User: What surface of cytochrome c553 from Mycobacteriaceae does this minibinder cover?

Target: MTAPSYSAVHARVQNARGRARRHACIDCGRPARQWSYDHADPAELVDARGMEYSTDPTHYDPRCNPCHRAFDSAYRKQGIPRLHALAAELEPQIRAAIAARKEARKASDVLAVEYWDDELERLSAPLRNDPRAERTA

Starting binder: PLVLSRRARVQIQLIIALIHRIRRRAADDDGDDGDGDDRDDAEDAIAFLLRLIRRIIDAARAR

Predicted complex (target, then binder):
């Protein structure tokens, strides 16, 4: 059988956790109005309109309507362009390092292979350590 | 059932963007040197990036 709908899941969250308006908005402190999906569930679903949601009530935060819209908009807009800009910066360097390692392997140059493995590890550090990745949460 | 943090999900999305850029550049190549090395280089770069995704997932499991 198919997964529950976006609306059915929000009803489940309200049944499990009560009305969102009983809580302060996590962003501004005013009374919340909605249970806002946190965009962190690895098992998230996407409805026919493209709306991401989770079947797990623990992946929802209480938000007022303006903060809910701002959170979803910021998640989509500021995170995605920054990811693409960083990818554009890193891609040619990773490609060059991969090519250089391939040439070192062809030459059986074990020390050069180790050097380029170290370079690839260094180039991947921004992928693991970008502190701005948490702001899109 | 694996639970990934928002940081890990964003990192994986960045790596996927890199993979797409590499694939697009390899697809735009049209009879370059003729060595086939550019396609092999793209595959090697993608394999490296997929291993990085695996390392992120493994770190989440150790949590």
């Amino acid at each position: 059988m198919t997964a529950p709908s976006y609306s059915a899941v929000h009803a489940r969250v309200q049944n499990a956790r009560g009305r969102a308006r009983r809580h302060a908005c996590i962003d501004c402190g005013r009374p919340a109005r909605q249970w806002s999906y946190d965009h962190a569930d690895p098992a998230e679903l996407v409805d026919a309109r493209g709306m991401e949601y989770s079947t797990d009530p623990t992946h929802y935060d209480p938000r007022c309507n303006p903060c809910h819209r701002a959170f979803d908009s910021a998640y989509r807009k500021q995170g995605i362009p920054r990811l693409h800009a960083l990818a554009a910066e890193l891609e040619p360097q990773i490609r060059a390092a991969i090519a250089a390692r391939k040439e070192a392997r062809k030459a059986s140059d074990v020390l050069a292979v180790e050097y380029w493995d170290d370079e690839l590890e260094r180039l991947s550090a921004p992928l693991r350590n970008d502190p701005r990745a948490e702001r899109t949460a | 059932p694996l639970v990934l943090s928002r940081r890990a999900r964003v990192q994986i999305q960045l790596i996927i963007a890199l993979i797409h850029r590499i694939r697009r550049r390899a697809a735009d190549d049209d009879g370059d040197d003729g060595d086939g090395d550019d396609r092999d280089d793209a595959e090697d770069a993608i394999a490296f990036l997929l291993r990085l995704i695996r390392r992120i997932i493994d770190a989440a499991r150790a949590r």

Model: A mostly helical surface mixing hydrophobic and charged residues, with some strand and loop. All structures and outcomes here are computed, and none has been verified experimentally.

User: Round one changes the binder: R to F at position 9, L to M at 14, D to Y at 41 and F to L at 48. What happens?

Model: The starting binder has no reliable placement, and this variant ranks worse. It cannot be placed either, so contacts offer no explanation.

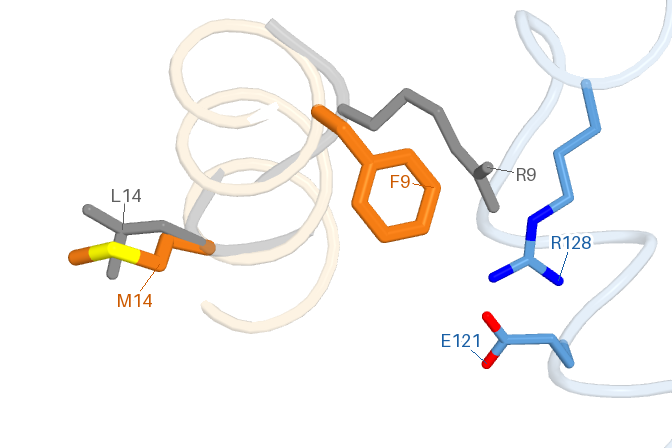
R to F at 9 and L to M at 14, with target E121 and R128 (old side chains gray, new orange, target blue). In every panel, a dashed line is a polar contact in that particular model; some don't hold up in repeat predictions, and the text doesn't count them.

User: I to L at position 22, in the first helix?

Model: The ranking hardly changes, and placement remains uncertain. The start is still the current lead.

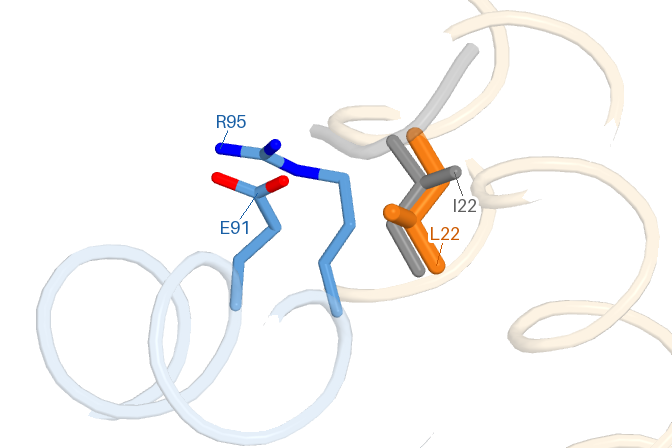
I to L at 22, with target E91 and R95.

User: R to V at position 6, Q to A at 11, L to F at 49 and L to S at 52?

Model: The predicted effect is negative, again without trustworthy contacts to interpret.

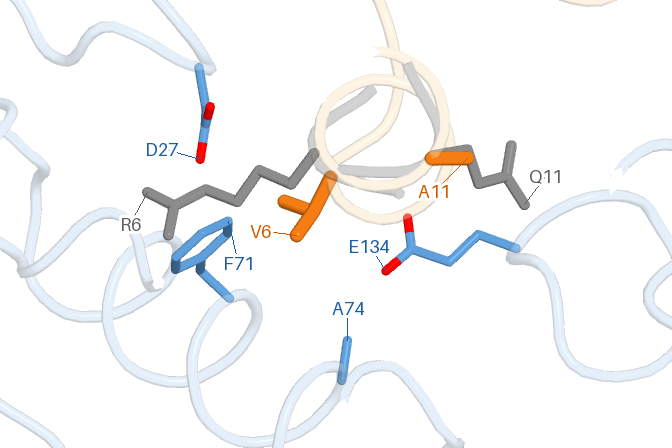
R to V at 6 and Q to A at 11, with target F71 and A74.

User: F to W at position 48, in the second helix?

Model: This ranks better and becomes the current lead. The binder now settles, with W48 against target I94, I98, L120 and S124. The larger ring probably fills this mostly hydrophobic patch more fully.

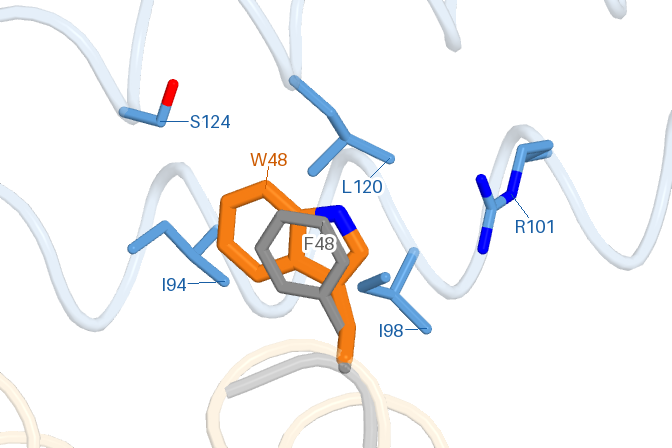
F to W at 48, with target I94, I98 and L120.

User: I to L at position 15, L to R at 18, D to E at 41 and A to I at 45?

Model: The originals respectively touch target L127; A87, L90, E91 and I94; A99 and K102; and I98. The modelled interaction gets much weaker. Burying arginine's charge at 18 is one plausible cause.

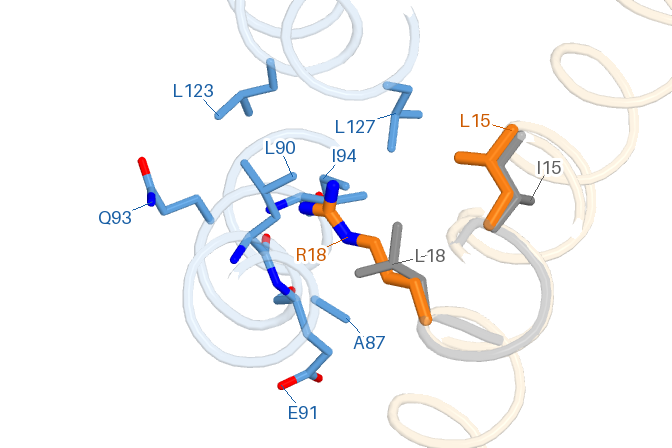
L to R at 18 and I to L at 15, with target I94 and L127.

User: R to M at position 21, D to K at 37, W to R at 48 and L to E at 49?

Model: Binder R21 lies against target A87, A88 and E91, and W48 fills its patch, while D37 and L49 graze target K102 and I94. The variant ranks far worse, possibly because charges replace hydrophobic packing.

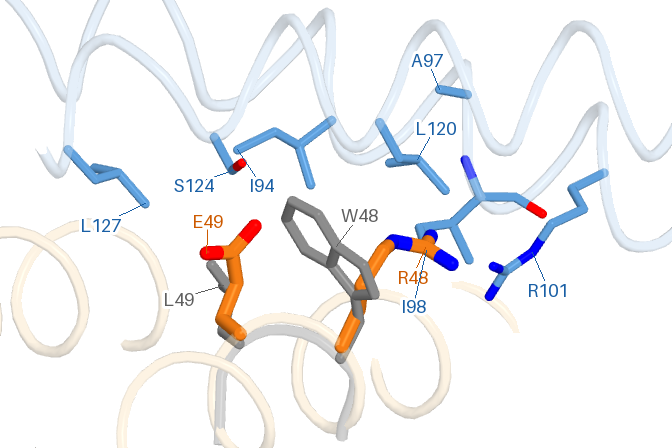
W to R at 48 and L to E at 49, with target I94 and I98.

User: R to Q at position 7, Q to E at 11, L to P at 49 and R to W at 63?

Model: Binder Q11 hydrogen-bonds to target L127's backbone; the others touch target A40, I94 and L45. The predicted effect is strongly negative. Proline may disrupt the second helix, though it is not tested alone.

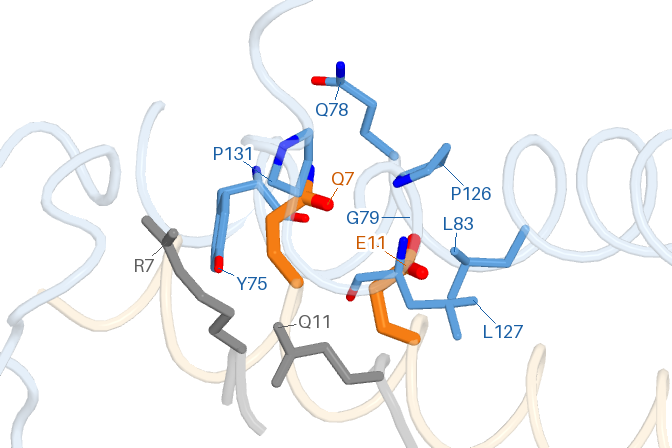
R to Q at 7 and Q to E at 11, with target P126 and L127.

User: R to W at position 21 alone?

Model: Replacing the arginine beside target E91 makes binding much less likely, by the model. No dependable placement remains; perhaps a rigid ring fits poorly where a flexible, positive chain sat.

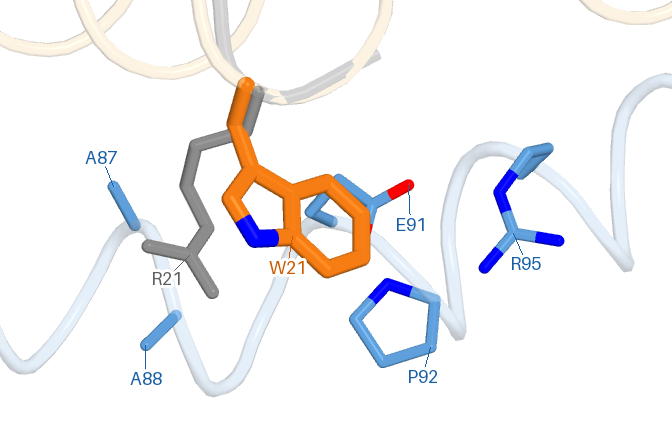
R to W at 21, with target A88 and E91.

User: S to E at position 5, V to I at 10, R to H at 21 and D to E at 41?

Model: Binder S5 hydrogen-bonds to target E44, V10 brushes target L83, R21 meets target E91, and D41 pairs with target K102. This ranks far worse. Losing R21 or putting an acid beside target E44 could contribute.

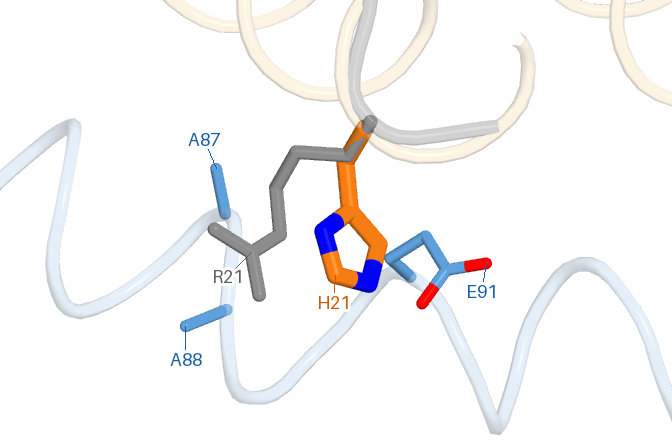
R to H at 21, with target A87, A88 and E91.

User: R to N at position 6, L to M at 14, L to K at 18 and D to Q at 41?

Model: Binder R6 touches target E52, Y75 and R76, the leucines cover a strip including target L83, A87 and I94, and D41 has its salt bridge. The modelled interaction gets far weaker, perhaps again through charge at 18.

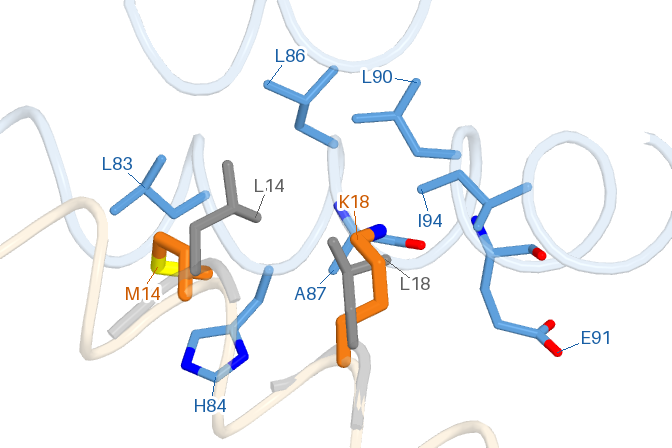
L to K at 18 and L to M at 14, with target L83, A87 and I94.

User: S to T at position 5, R to A at 6, D to E at 44 and R to K at 63?

Model: Binder S5, R6 and R63 reach target E44, E52 and L45, while D44 skims target I98 and K102. The ranking is essentially unchanged, so the current lead stays. Positions 5, 6 and 63 lose steady contact, while binder E44 forms salt bridges with target R101 and R105. The lost contacts may be dispensable, or offset by the gains.

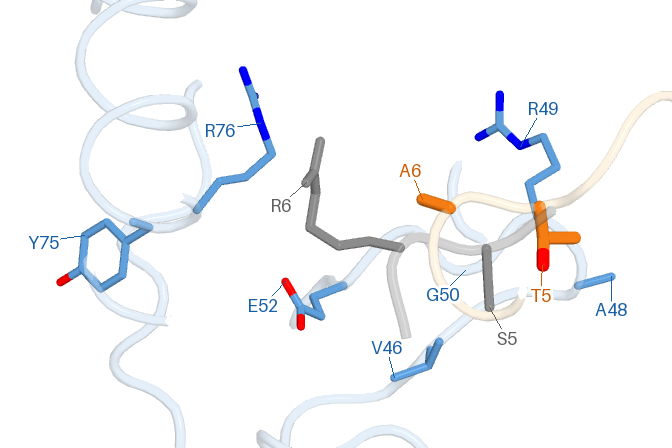
R to A at 6 and S to T at 5, with target E52, Y75 and R76.

User: V to Q at position 10, Q to N at 11, H to R at 20 and I to F at 22?

Model: Binder V10, Q11 and I22 meet target L83, L127 and E91 respectively; H20 has no lasting partner. This ranks far better and becomes the current lead. The binder shifts: Q10 hydrogen-bonds to target Q78, N11 to target R128's backbone, and F22 covers target E91, I94 and R95. Binder R20 stays free, while R21 gains a salt bridge to target E91. Both packing and polar contacts may help.

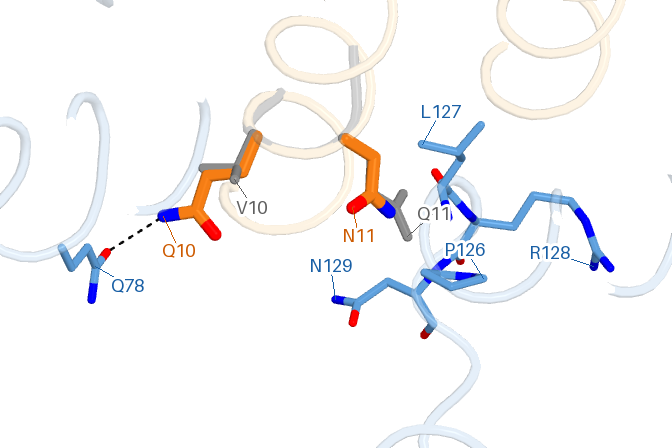
Q to N at 11 and V to Q at 10, with target Q78 and R128.

User: L to Q at position 52?

Model: The leucine rests on target S124 and L127. The predicted effect is neutral, and the substitution is not kept. Glutamine still touches target L127, suggesting this position tolerates polarity.

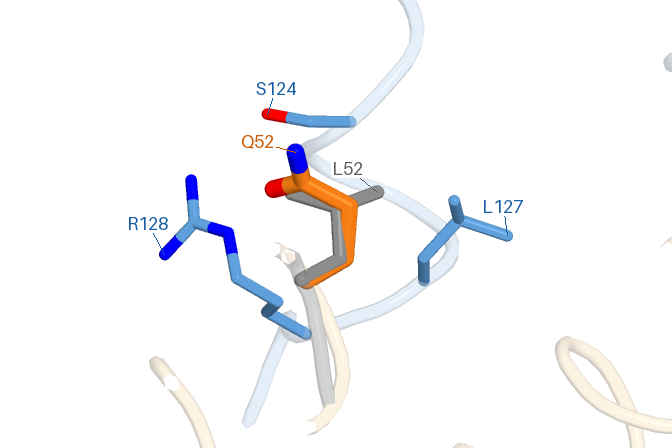
L to Q at 52, with target S124 and L127.

User: F to E at position 22?

Model: The ring spans target E91, I94 and R95. With glutamate, the modelled interaction gets much weaker, probably because it loses packing and repels target E91.

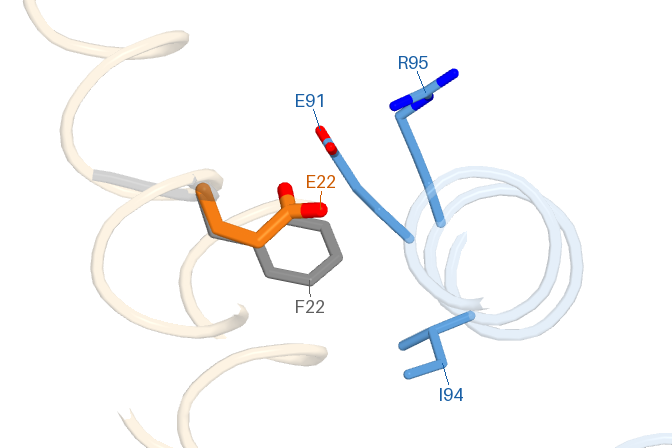
F to E at 22, with target E91, I94 and R95.

User: N to F at position 11, I to M at 15, L to V at 18 and R to E at 25?

Model: The first three all contact target L127, and binder R25 sits near the like-charged target R95. Binding is far less likely, by the model. Losing N11's hydrogen bond or L18's reach could explain it.

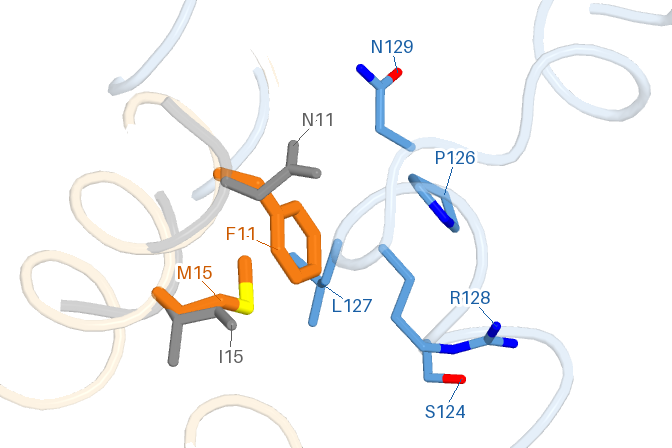
N to F at 11 and I to M at 15, with target L127 and R128.

User: R to L at position 7, N to Y at 11, Q to H at 13 and D to Q at 44?

Model: Binder R7 and N11 engage the target around N129; Q13 lightly touches target L83, and D44 target I98 and K102. The variant ranks far worse. A ring at 11 is again a suspect, though never isolated.

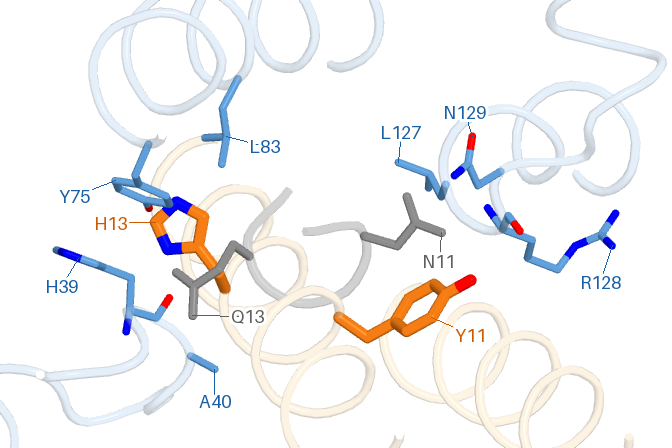
N to Y at 11 and Q to H at 13, with target L83, L127 and N129.

User: Q to I at position 13, A to I at 17, R to L at 25 and D to N at 41?

Model: Binder Q13 and A17 only graze target L83, R25 neighbours target R95, and D41 pairs with target K102. The modelled interaction gets stronger, making this the current lead. Both isoleucines rest on target L83, with I17 also reaching target H84 and A87, and N41 hydrogen-bonds to target K102. Added hydrophobic contact and less repulsion at 25 may share the credit.

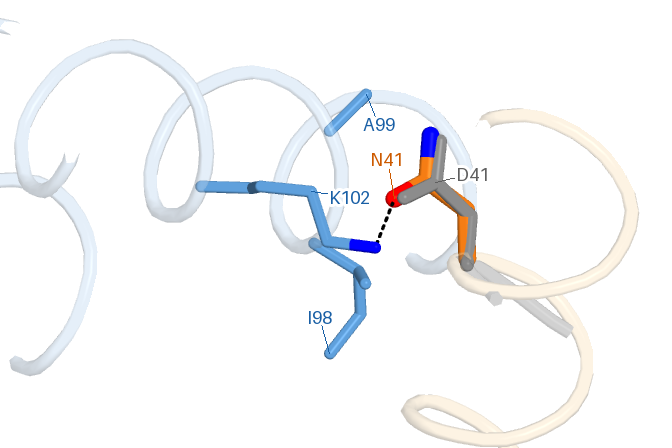
D to N at 41, with target A99 and K102.

User: W to D at position 48?

Model: The tryptophan contacts target I94, L120, S124 and L127. The predicted effect is sharply negative, and reliable placement disappears. A small acid presumably cannot cover that patch.

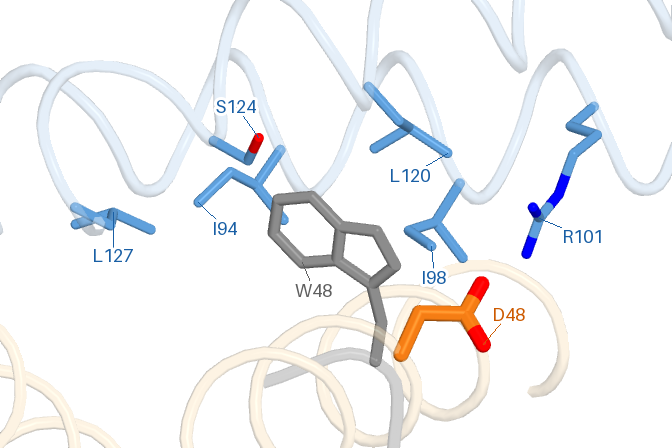
W to D at 48, with target I94, L120 and L127.

User: Which design is best overall?

Model: The round seventeen design, which also carries the substitutions from rounds four and twelve, ranks far better than the start.

Its sequence: PLVLSRRARQNIILIIILIRRFRRLAADDDGDDGDGDDRDNAEDAIAWLLRLIRRIIDAARAR

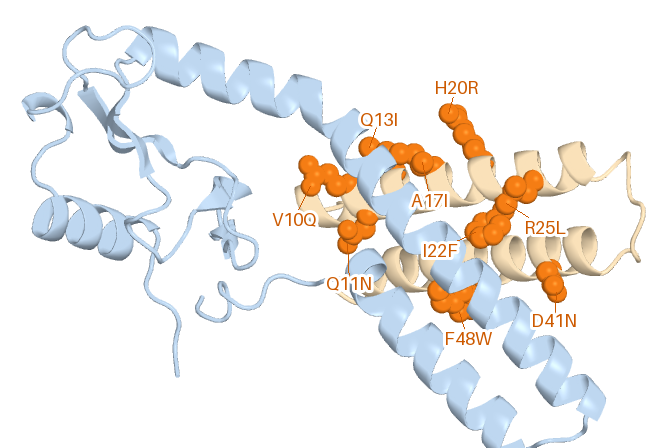
The final complex, with the target pale blue, the binder pale orange and changed side chains as orange spheres.

User: What does this target want from a binder?

Model: The predictions most clearly favor tryptophan at binder position 48, against target I94 and L120. They also favor phenylalanine at 22 and arginine at 21, around target E91.

With less certainty, since these changed only in groups, they favor aliphatic side chains at 13, 14, 15, 17 and 18 over target L83, A87, I94 and L127, a small amide at 11 for the target backbone, and a hydrogen-bonding partner at 41 for target K102.

They disfavor acids at 22 and 48, tryptophan at 21, and probably positive charge at 18 and aromatic rings at 11.